Improving a nanobody against a LysR family regulator

The target is a LysR family transcriptional regulator from Chloroflexota, possibly just one domain of it.

Target sequence: MNLSQLEVLDAIVRTGSLTEASYDVGLTQSAVSYSLSRLETELGVKLLERGRQGVSLTRIGEEVLQHARIVLKQMEIIRQRTAQERGLAVGKLRFGCVPSPPRTTAGLAARP

Starting nanobody, numbered sequentially along the chain: EVQLLESGGGLVQPGGSLRLSCAASGRTSSAIIMGWFRQAPGKGREFVATINWGGTRTYYGDSVKGRFTISRDNSKNTAYLQMNSLRAEDTAVYYCAATGIFDGDYTDAEVYKYWGQGTQVTVSS

Here is the predicted structure of the unmutated complex.
């Protein structure tokens, strides 16, 4: 289990779309699907389940995501605190808290 | 597994504003995509707006662009529809809708698995 796998799971839920998640994390759709599959295999549970109208979190998937978000938040706090320390040495540092903005409009339209 | 409850409807004069709320309860992880639809008497259901969990993707029906704004507060599991510059043509029952993770057309009502009972908005002088 690694942080990239947790980031992928969070992006899928946050965007509501595997396609949009791939843009957010800078991976192909197949790499997103593979990352999720590897995480599920390692944990020995299904985190998402497919149905007629798309994909939903399993009950254990909800719990895993809750903890995954805590881990990701702690990682961001580490980055922010170390950036603050560099800012004290060089003056006020502007925080870049998030990578490039997601590509929101490209993934909304569906074609028949 | 998720229940949606709309509020904030009512009677308003043309040019006025209303804010609708849709509170999700139960298994709120099933409300990843939330949206609003409306149905005027004698007409089909019309797409109004949709928003994803992160708020990074919003889409609006052509008849409401520039006047309506969808938002959500995930700490309250609630979606909002701010409706400004209301017109007589906006008179309808407004329905909150929700679904889980879906790659597809969020403007299509068939995509949404969960629905509220609706709230009446009437724009009349």
């Amino acid at each position: 289990m690694n942080l990239s796998q947790l980031e992928v799971l969070d992006a899928i839920v946050r965007t509501g779309s595997l396609t949009e998640a791939s843009y957010d994390v800078g991976l192909t759709q197949s790499a997103v699907s593979y990352s999720l599959s590897r995480l599920e295999t390692e944990l020995g549970v299904k985190l998402l389940e497919r149905g007629r109208q798309g994909v939903s979190l399993t009950r254990i998937g909800e719990e895993v995501l809750q903890h995954a978000r805590i881990v990701l938040k702690q990682m961001e706090i580490i980055r922010q605190r170390t950036a603050q320390e560099r800012g004290l040495a060089v003056g006020k540092l502007r925080f870049g808290c998030v990578p490039s903005p997601p590509r929101t409009t490209a993934g909304l339209a569906a074609r028949p | 597994e998720v229940q949606l409850l709309e509020s904030g409807g009512g009677l308003v004069q043309p040019g006025g504003s209303l804010r609708l709320s849709c509170a999700a309860s139960g298994r709120t992880s099933s409300a990843i995509i939330m949206g609003w639809f409306r149905q005027a008497p004698g007409k089909g259901r019309e797409f109004v707006a949709t928003i994803n969990w992160g708020g990074t993707r919003t889409y609006y029906g052509d008849s409401v662009k520039g006047r309506f704004t969808i938002s959500r507060d995930n700490s309250k599991n609630t979606a909002y529809l701010q409706m400004n510059s209301l017109r007589a043509e906006d008179t309808a029952v407004y329905y909150c809708a929700a679904t889980g993770i879906f790659d597809g057309d969020y403007t299509d009502a068939e995509v949404y698995k969960y629905w509220g009972q609706g709230t009446q908005v009437t724009v009349s002088s």

All the structures here are computed, so every effect on binding is a prediction and none is a measurement.

What happens when binder tyrosine 59, a CDR2 residue with no lasting target contact, changes to phenylalanine? The variant ranks about the same, and the starting design remains the reference, the best design so far, on which each new variant is built. Phe59 also stays clear of the target, so the lost hydroxyl probably contributes little.

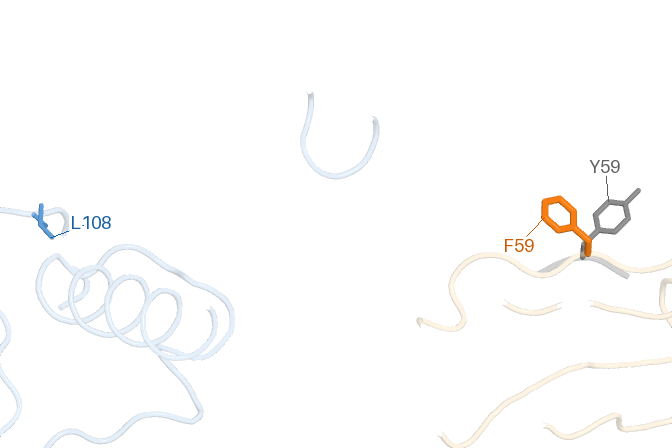
Binder tyrosine 59 to phenylalanine, with the old side chain in gray, the new one in orange and target Leu108 in blue. Each close-up shows one of several predicted models, with close polar atoms joined by dashes; a bond that most other predictions lack is treated as absent in the text.

What about changing asparagine 52 to isoleucine and arginine 57 to phenylalanine in CDR2, along with aspartate 103 to asparagine in CDR3? Binder Asn52 and Arg57 hydrogen-bond to the backbone of target Thr15, and Arg57 forms a salt bridge with target Glu20. Binder Asp103 hydrogen-bonds to target Ser17, Leu18 and Thr19.

Computed binding goes down, and the reference stays. The model cannot place this variant reliably, so its contacts are unknown. Disturbing so much polar pairing is a plausible cause, but no single replacement can be blamed.

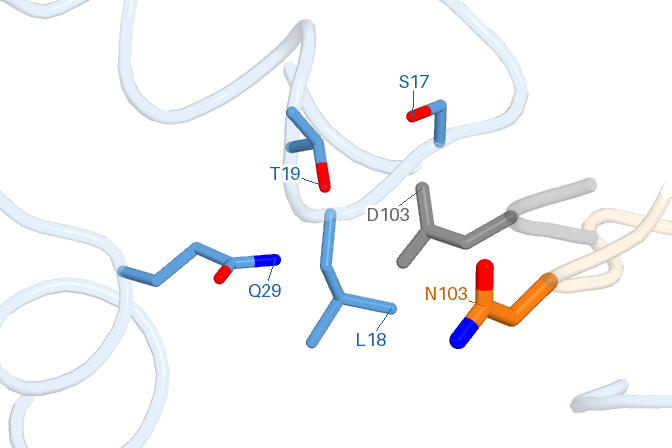
Binder aspartate 103 to asparagine, overlaid on the reference pose beside target Ser17, Leu18, Thr19 and Gln29.

Does it matter if CDR3 valine 111, which only grazes target Gln53, changes to threonine? The replacement is predicted to be tolerated, with no clear gain, and is not kept. Thr111 makes no persistent contact, which suggests that a hydroxyl has little to do at this edge of the interface.

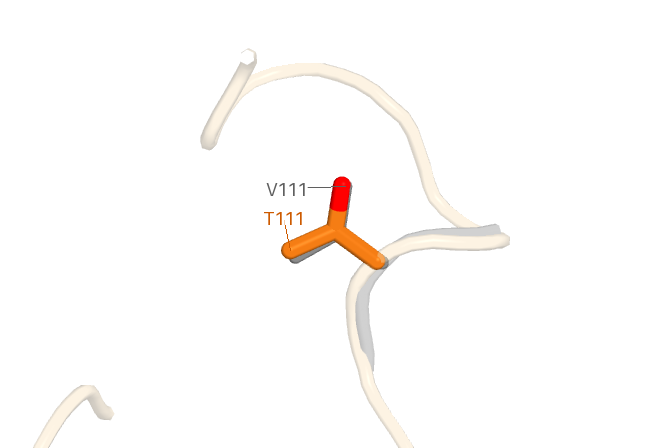
Binder valine 111 to threonine, with no target residue near enough to draw.

How does the binder fare with isoleucine 32 to alanine in CDR1 and isoleucine 101 to threonine in CDR3? Ile32 rests against target Val13. Ile101 sits among target Ile12, Gly16, Leu48 and Val55, and its backbone hydrogen-bonds to that of Val55.

The ranking is about level, so the reference is unchanged. The pose shifts, however: binder Ala32 hardly reaches target Val13, and Thr101 lies against target Gly54. Binder Phe102 takes over the packing with target Ile12 and Gly16 and the bond to Val55. This may offset the hydrogen bonds lost to the target backbone at Gly16, Thr19 and Leu57.

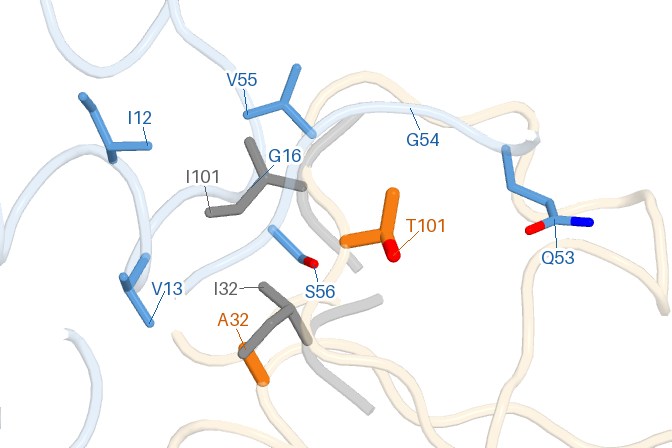
Binder isoleucine 101 to threonine and isoleucine 32 to alanine, near target Ile12, Val13, Gly16, Gly54 and Val55.

What if the only replacement is isoleucine 101 to alanine, in that same nonpolar patch? This variant ranks better and becomes the reference. The pose shifts here too, at the cost of the same hydrogen bonds. Binder Ala101 meets target Gln53 and Gly54, while Phe102 gains packing against target Ile12, Val13 and Gly16. Shortening residue 101 seems to let its neighbor settle into the patch.

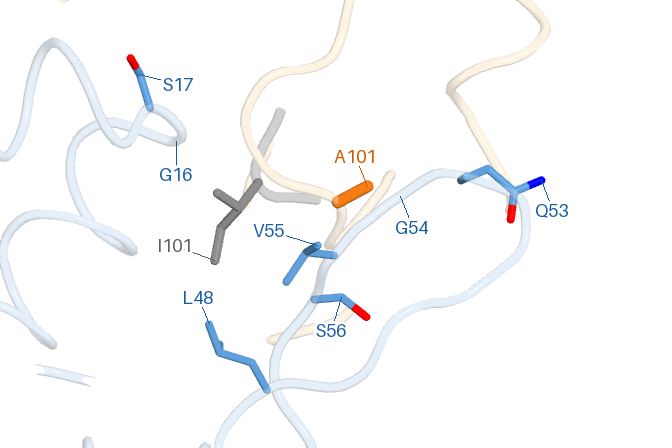
Binder isoleucine 101 to alanine, with target Gly16, Leu48, Gln53, Gly54 and Val55.

What follows from alanine 31 to valine in CDR1 together with glutamate 110 to tyrosine in CDR3? Ala31 has no regular partner, and Glu110 just brushes target Gln53.

Computed binding goes up, and both replacements are carried forward. Binder Tyr110 lies against target Arg52 and hydrogen-bonds to its backbone, and binder Trp53 now reaches target Arg69. Val31 remains out of contact. Tyrosine, offering both a broad ring and a hydroxyl, is the likelier contributor, although neither replacement is tested alone.

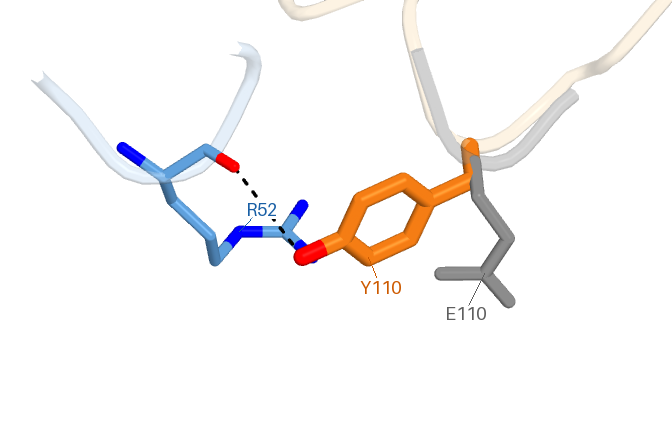
Binder glutamate 110 to tyrosine, beside target Arg52.

How does CDR1 respond to serine 30 to proline, where the serine makes only faint contact with target Glu62? The result is a poorer predicted binder, so serine stays. Pro30 does pack against Glu62, and the contacts do not explain the decline. Proline restricts the backbone and lacks an amide hydrogen, which may not suit this loop.

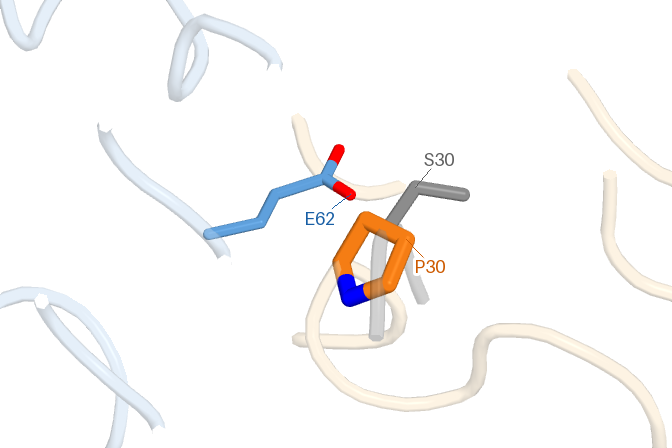
Binder serine 30 to proline, beside target Glu62.

What is the effect of tryptophan 53 to glutamine in CDR2, where the ring leans on target Arg14 and Arg69? The replacement is predicted to be advantageous and joins the reference. Binder Gln53 keeps the packing with Arg14 and hydrogen-bonds to Arg69, while binder Glu1 gains a salt bridge with target Arg59. Glutamine's amide oxygen can accept a hydrogen bond from arginine, which probably suits this charged surface.

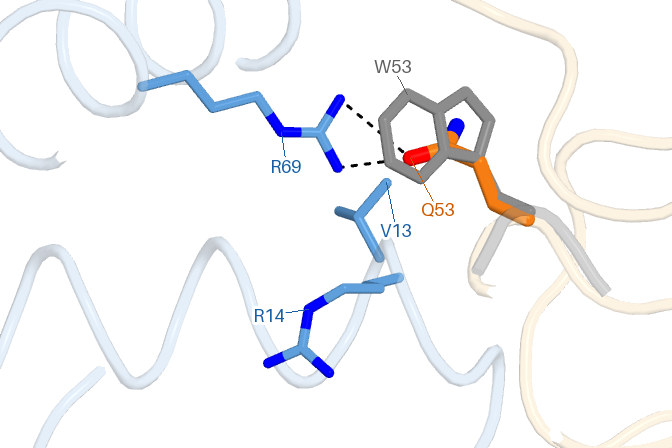
Binder tryptophan 53 to glutamine, with target Val13, Arg14 and Arg69.

Where does the design stand after arginine 57 to leucine in CDR2 and tyrosine 112 to glycine in CDR3? Arg57 has its salt bridge with target Glu20, and Tyr112 lightly touches target Gln53.

The variant ranks far worse and is dropped. No dependable pose emerges. Leucine cannot make the salt bridge, and glycine may loosen CDR3 by removing a supporting ring, but this variant cannot separate those effects.

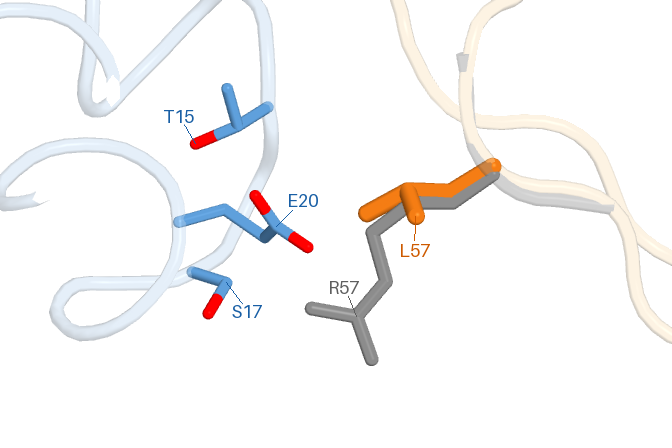
Binder arginine 57 to leucine, overlaid on the reference pose near target Thr15, Ser17 and Glu20.

What does aspartate 103 to phenylalanine do? In the reference, binder Asp103 fits against target Ser17 and Leu18 and hydrogen-bonds to the backbones of target Gly16 and Leu18.

Computed binding goes down sharply, and aspartate is retained. Phe103 packs against target Ile12, Gly16, Ser17 and Leu18 and keeps the Gly16 bond. The Leu18 bond disappears, as does the salt bridge from binder Glu1. Extra packing apparently cannot substitute for a carboxylate that pairs with the target backbone.

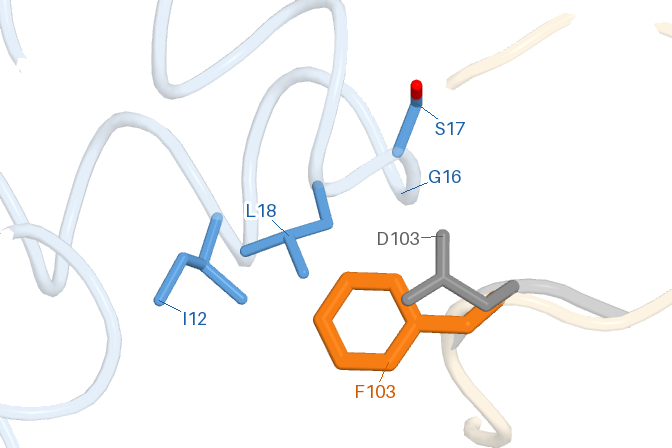
Binder aspartate 103 to phenylalanine, among target Ile12, Gly16, Ser17 and Leu18.

And if aspartate 103 to phenylalanine comes with serine 30 to phenylalanine, at the position that skims target Glu62? By the model, this variant is also much less likely to bind than the reference, and it is discarded. Binder Phe30 packs against Glu62, and new hydrogen bonds link binder Thr56 to target Glu20 and binder Tyr110 to target Gln53. Binder Ser29 and Phe102 lose some packing. Phe103 again lacks the bond to target Leu18 and could account for the drop by itself.

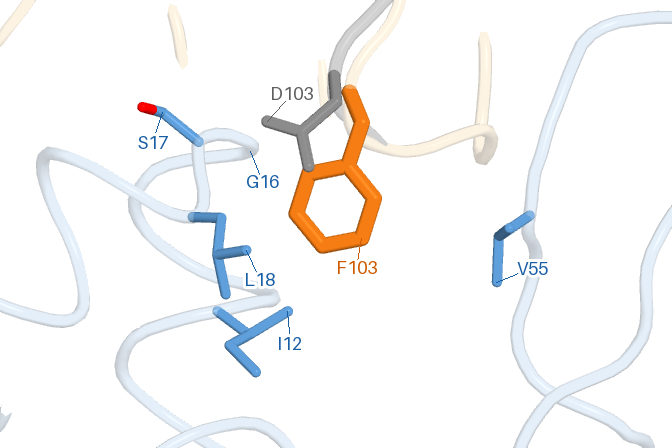
Binder aspartate 103 to phenylalanine in the paired variant, with target Ile12, Gly16, Ser17, Leu18 and Val55.

How does aspartate 103 to serine compare, placing a small polar group beside target Ser17 and Leu18? It ranks worse and is not adopted. Binder Ser103 contacts target Val55 instead, with a bond between their backbones, and the salt bridge from binder Glu1 is lost. Serine may be too short, or lack the charge, to hold aspartate's place.

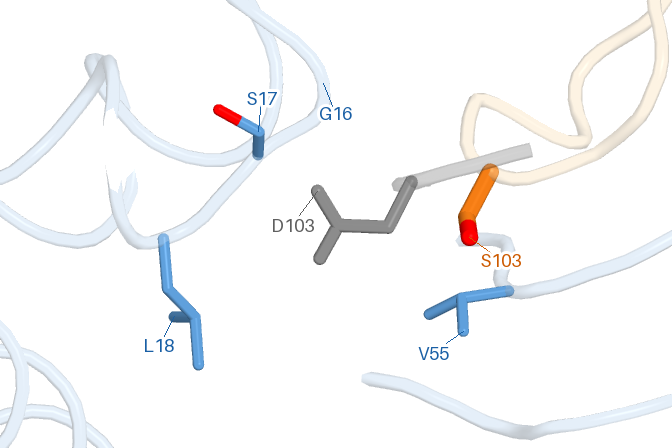
Binder aspartate 103 to serine, with target Gly16, Ser17, Leu18 and Val55.

What comes of alanine 101 to valine with phenylalanine 102 to isoleucine in CDR3? Ala101 touches target Gln53 and Gly54. Phe102 spreads over target Ile12, Val13, Gly16, Leu48 and the strand from Val55 to Leu57, pairing with the backbone of Val55.

The pair gives a better predicted binder, which becomes the reference. Val101 keeps alanine's partners, while Ile102 retains only the Ile12 packing and the Val55 bond. Binder Tyr110 engages target Arg52 and Gln53 more fully, with hydrogen bonds to both. The loop as a whole may sit better even though residue 102 covers less surface.

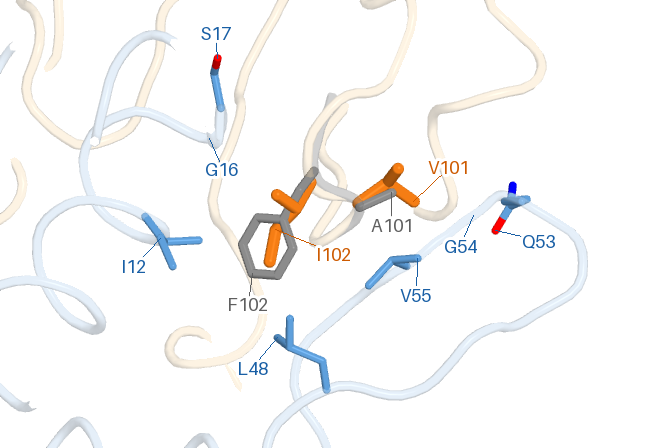
Binder phenylalanine 102 to isoleucine and alanine 101 to valine, near target Ile12, Leu48, Gln53, Gly54 and Val55.

What happens with arginine 57 to glycine, at the CDR2 position that forms the salt bridge with target Glu20? Computed binding holds about steady, and the reference keeps arginine. Gly57 has no stable contact, so the bridge seems dispensable, as exposed charge pairs often are. Its loss alone is therefore a doubtful explanation for the earlier declines involving this position.

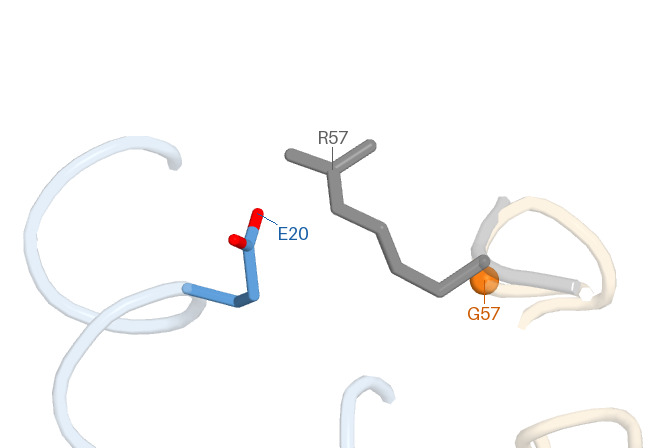
Binder arginine 57 to glycine, beside target Glu20.

How does aspartate 103 to tyrosine fare, putting a ring with a hydroxyl where the carboxylate meets target Ser17 and Leu18? It is predicted to be severely damaging and is left behind. Tyr103 packs against target Gly16, Ser17, Leu18 and Val55, but trades the bonds to Gly16 and Leu18 for a backbone bond to Val55. Its hydroxyl probably lies too far out to imitate aspartate.

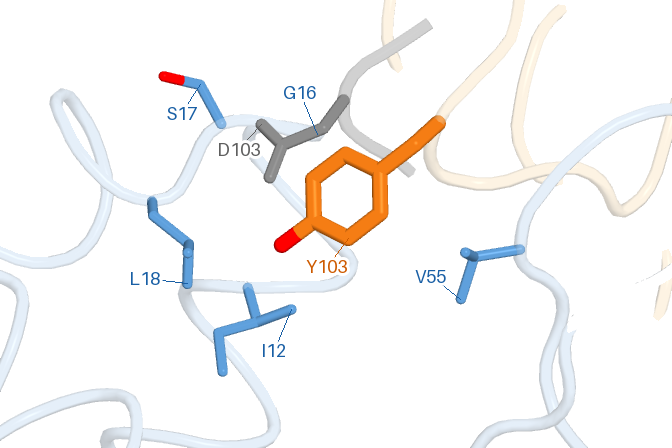
Binder aspartate 103 to tyrosine, among target Ile12, Gly16, Ser17, Leu18 and Val55.

What about serine 30 to tyrosine with valine 101 to asparagine? Binder Ser30 is at the fringe of target Glu62, and Val101 rests on target Gln53 and Gly54.

The variant ranks worse, and neither replacement is kept. Tyr30 reaches target Ser56, while Asn101 preserves the packing and adds a hydrogen bond to the backbone of target Gln53. These contacts do not account for the result, though stripping water from asparagine or accommodating tyrosine could carry a cost.

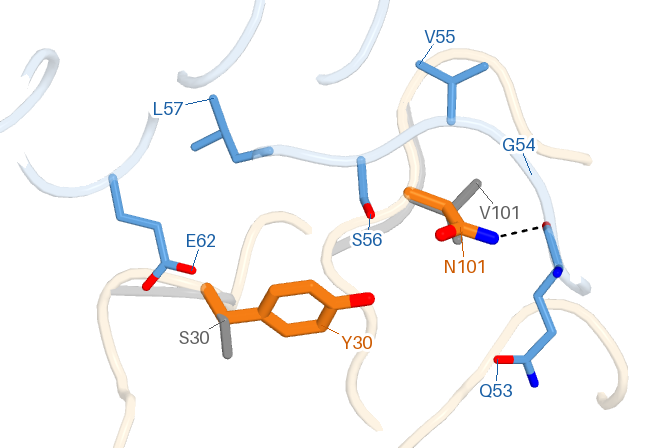
Binder valine 101 to asparagine and serine 30 to tyrosine, with target Gln53 through Leu57 and Glu62.

What results from binder glutamine 53 to tryptophan, valine 101 to threonine and isoleucine 102 to valine? The glutamine hydrogen-bonds to target Arg69 and the backbone of target Arg14. Val101 touches target Gln53 and Gly54, and Ile102 meets target Ile12 and Val55.

This is a far poorer predicted binder, so the reference stands. Trp53 packs against both arginines without those hydrogen bonds, Thr101 touches only Gly54, and Val102 adds contact with target Gly16. Binder Tyr110 loses its bond to target Arg52. Undoing the favorable glutamine probably contributes, but the share due to CDR3 is unknown.

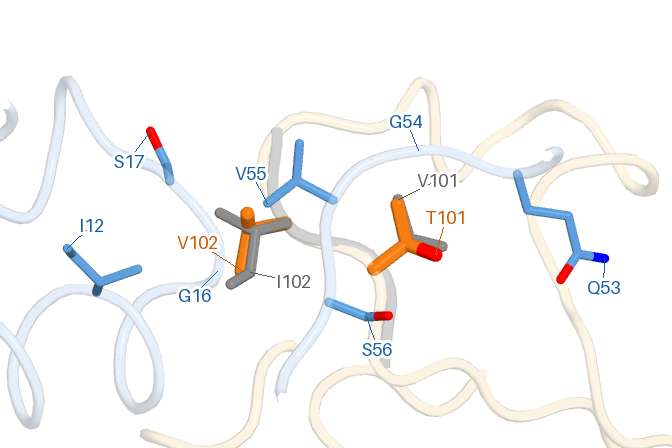
Binder isoleucine 102 to valine and valine 101 to threonine, near target Ile12, Gly16, Gln53, Gly54 and Val55.

How does CDR1 take serine 29 to valine, isoleucine 32 to threonine and isoleucine 33 to histidine? Ser29 hydrogen-bonds to target Glu62, Ile32 lies against target Val13, and Ile33 scarcely reaches target Thr15 and Gly16.

The variant is more likely to bind, by the model, and becomes the reference. Val29 gives up the hydrogen bond but packs along the target helix at Glu62, Leu65, Gln66 and Arg69. Binder Ser30 now bonds to Glu62 and touches target Leu57. Thr32 meets target Val13 and Gly16, while His33 stays marginal. Broader packing, with the hydrogen bond passed to a neighbor, may explain the gain, although no replacement is isolated.

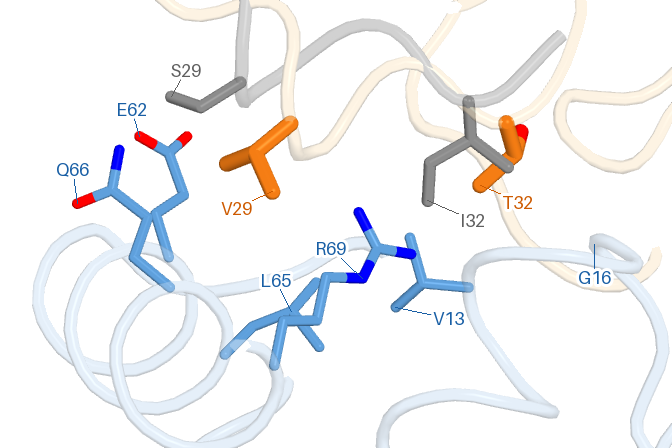
Binder serine 29 to valine and isoleucine 32 to threonine, with target Val13, Gly16, Glu62, Leu65, Gln66 and Arg69.

This last reference is the best design overall. It ranks far better than the starting nanobody, and its interface is predicted with confidence.

Final sequence: EVQLLESGGGLVQPGGSLRLSCAASGRTVSVTHMGWFRQAPGKGREFVATINQGGTRTYYGDSVKGRFTISRDNSKNTAYLQMNSLRAEDTAVYYCAATGVIDGDYTDAYVYKYWGQGTQVTVSS

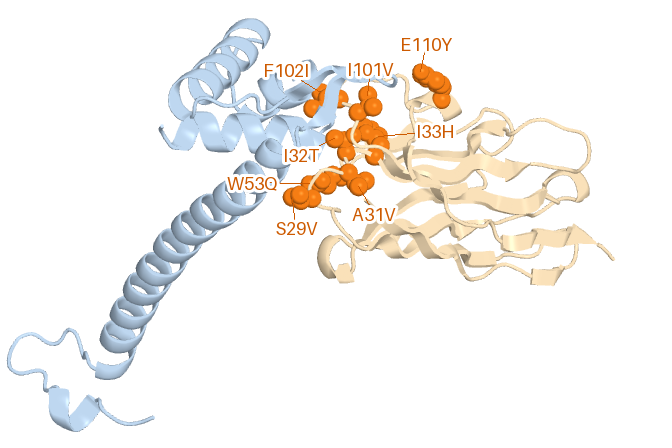
The whole final complex, with the target in pale blue, the binder in pale orange and side chains that differ from the start as orange spheres.

Against this target, the predictions most clearly favor aspartate at binder position 103, bonded to the target backbone at Leu18. Beside it they favor the branched nonpolar pair Val101 and Ile102, facing target Gly54 and Ile12, with a backbone bond to target Val55. Glutamine at binder position 53 suits target Arg14 and Arg69 better than tryptophan does. Tyrosine at 110 against target Arg52, and valine at 29 on the target helix with serine at 30 bonding to target Glu62, also belong to favored designs, though those gains come from combined replacements.

The predictions argue against replacing binder Asp103, especially with an aromatic residue, and against proline at 30. Aromatic residues at 30, polar ones at 101, isoleucine at 52, large nonpolar ones at 57 and glycine at 112 deserve caution, but are seen only in combinations. The salt bridge from binder Arg57 appears optional, and conservative replacements at 59 and 111 make little predicted difference.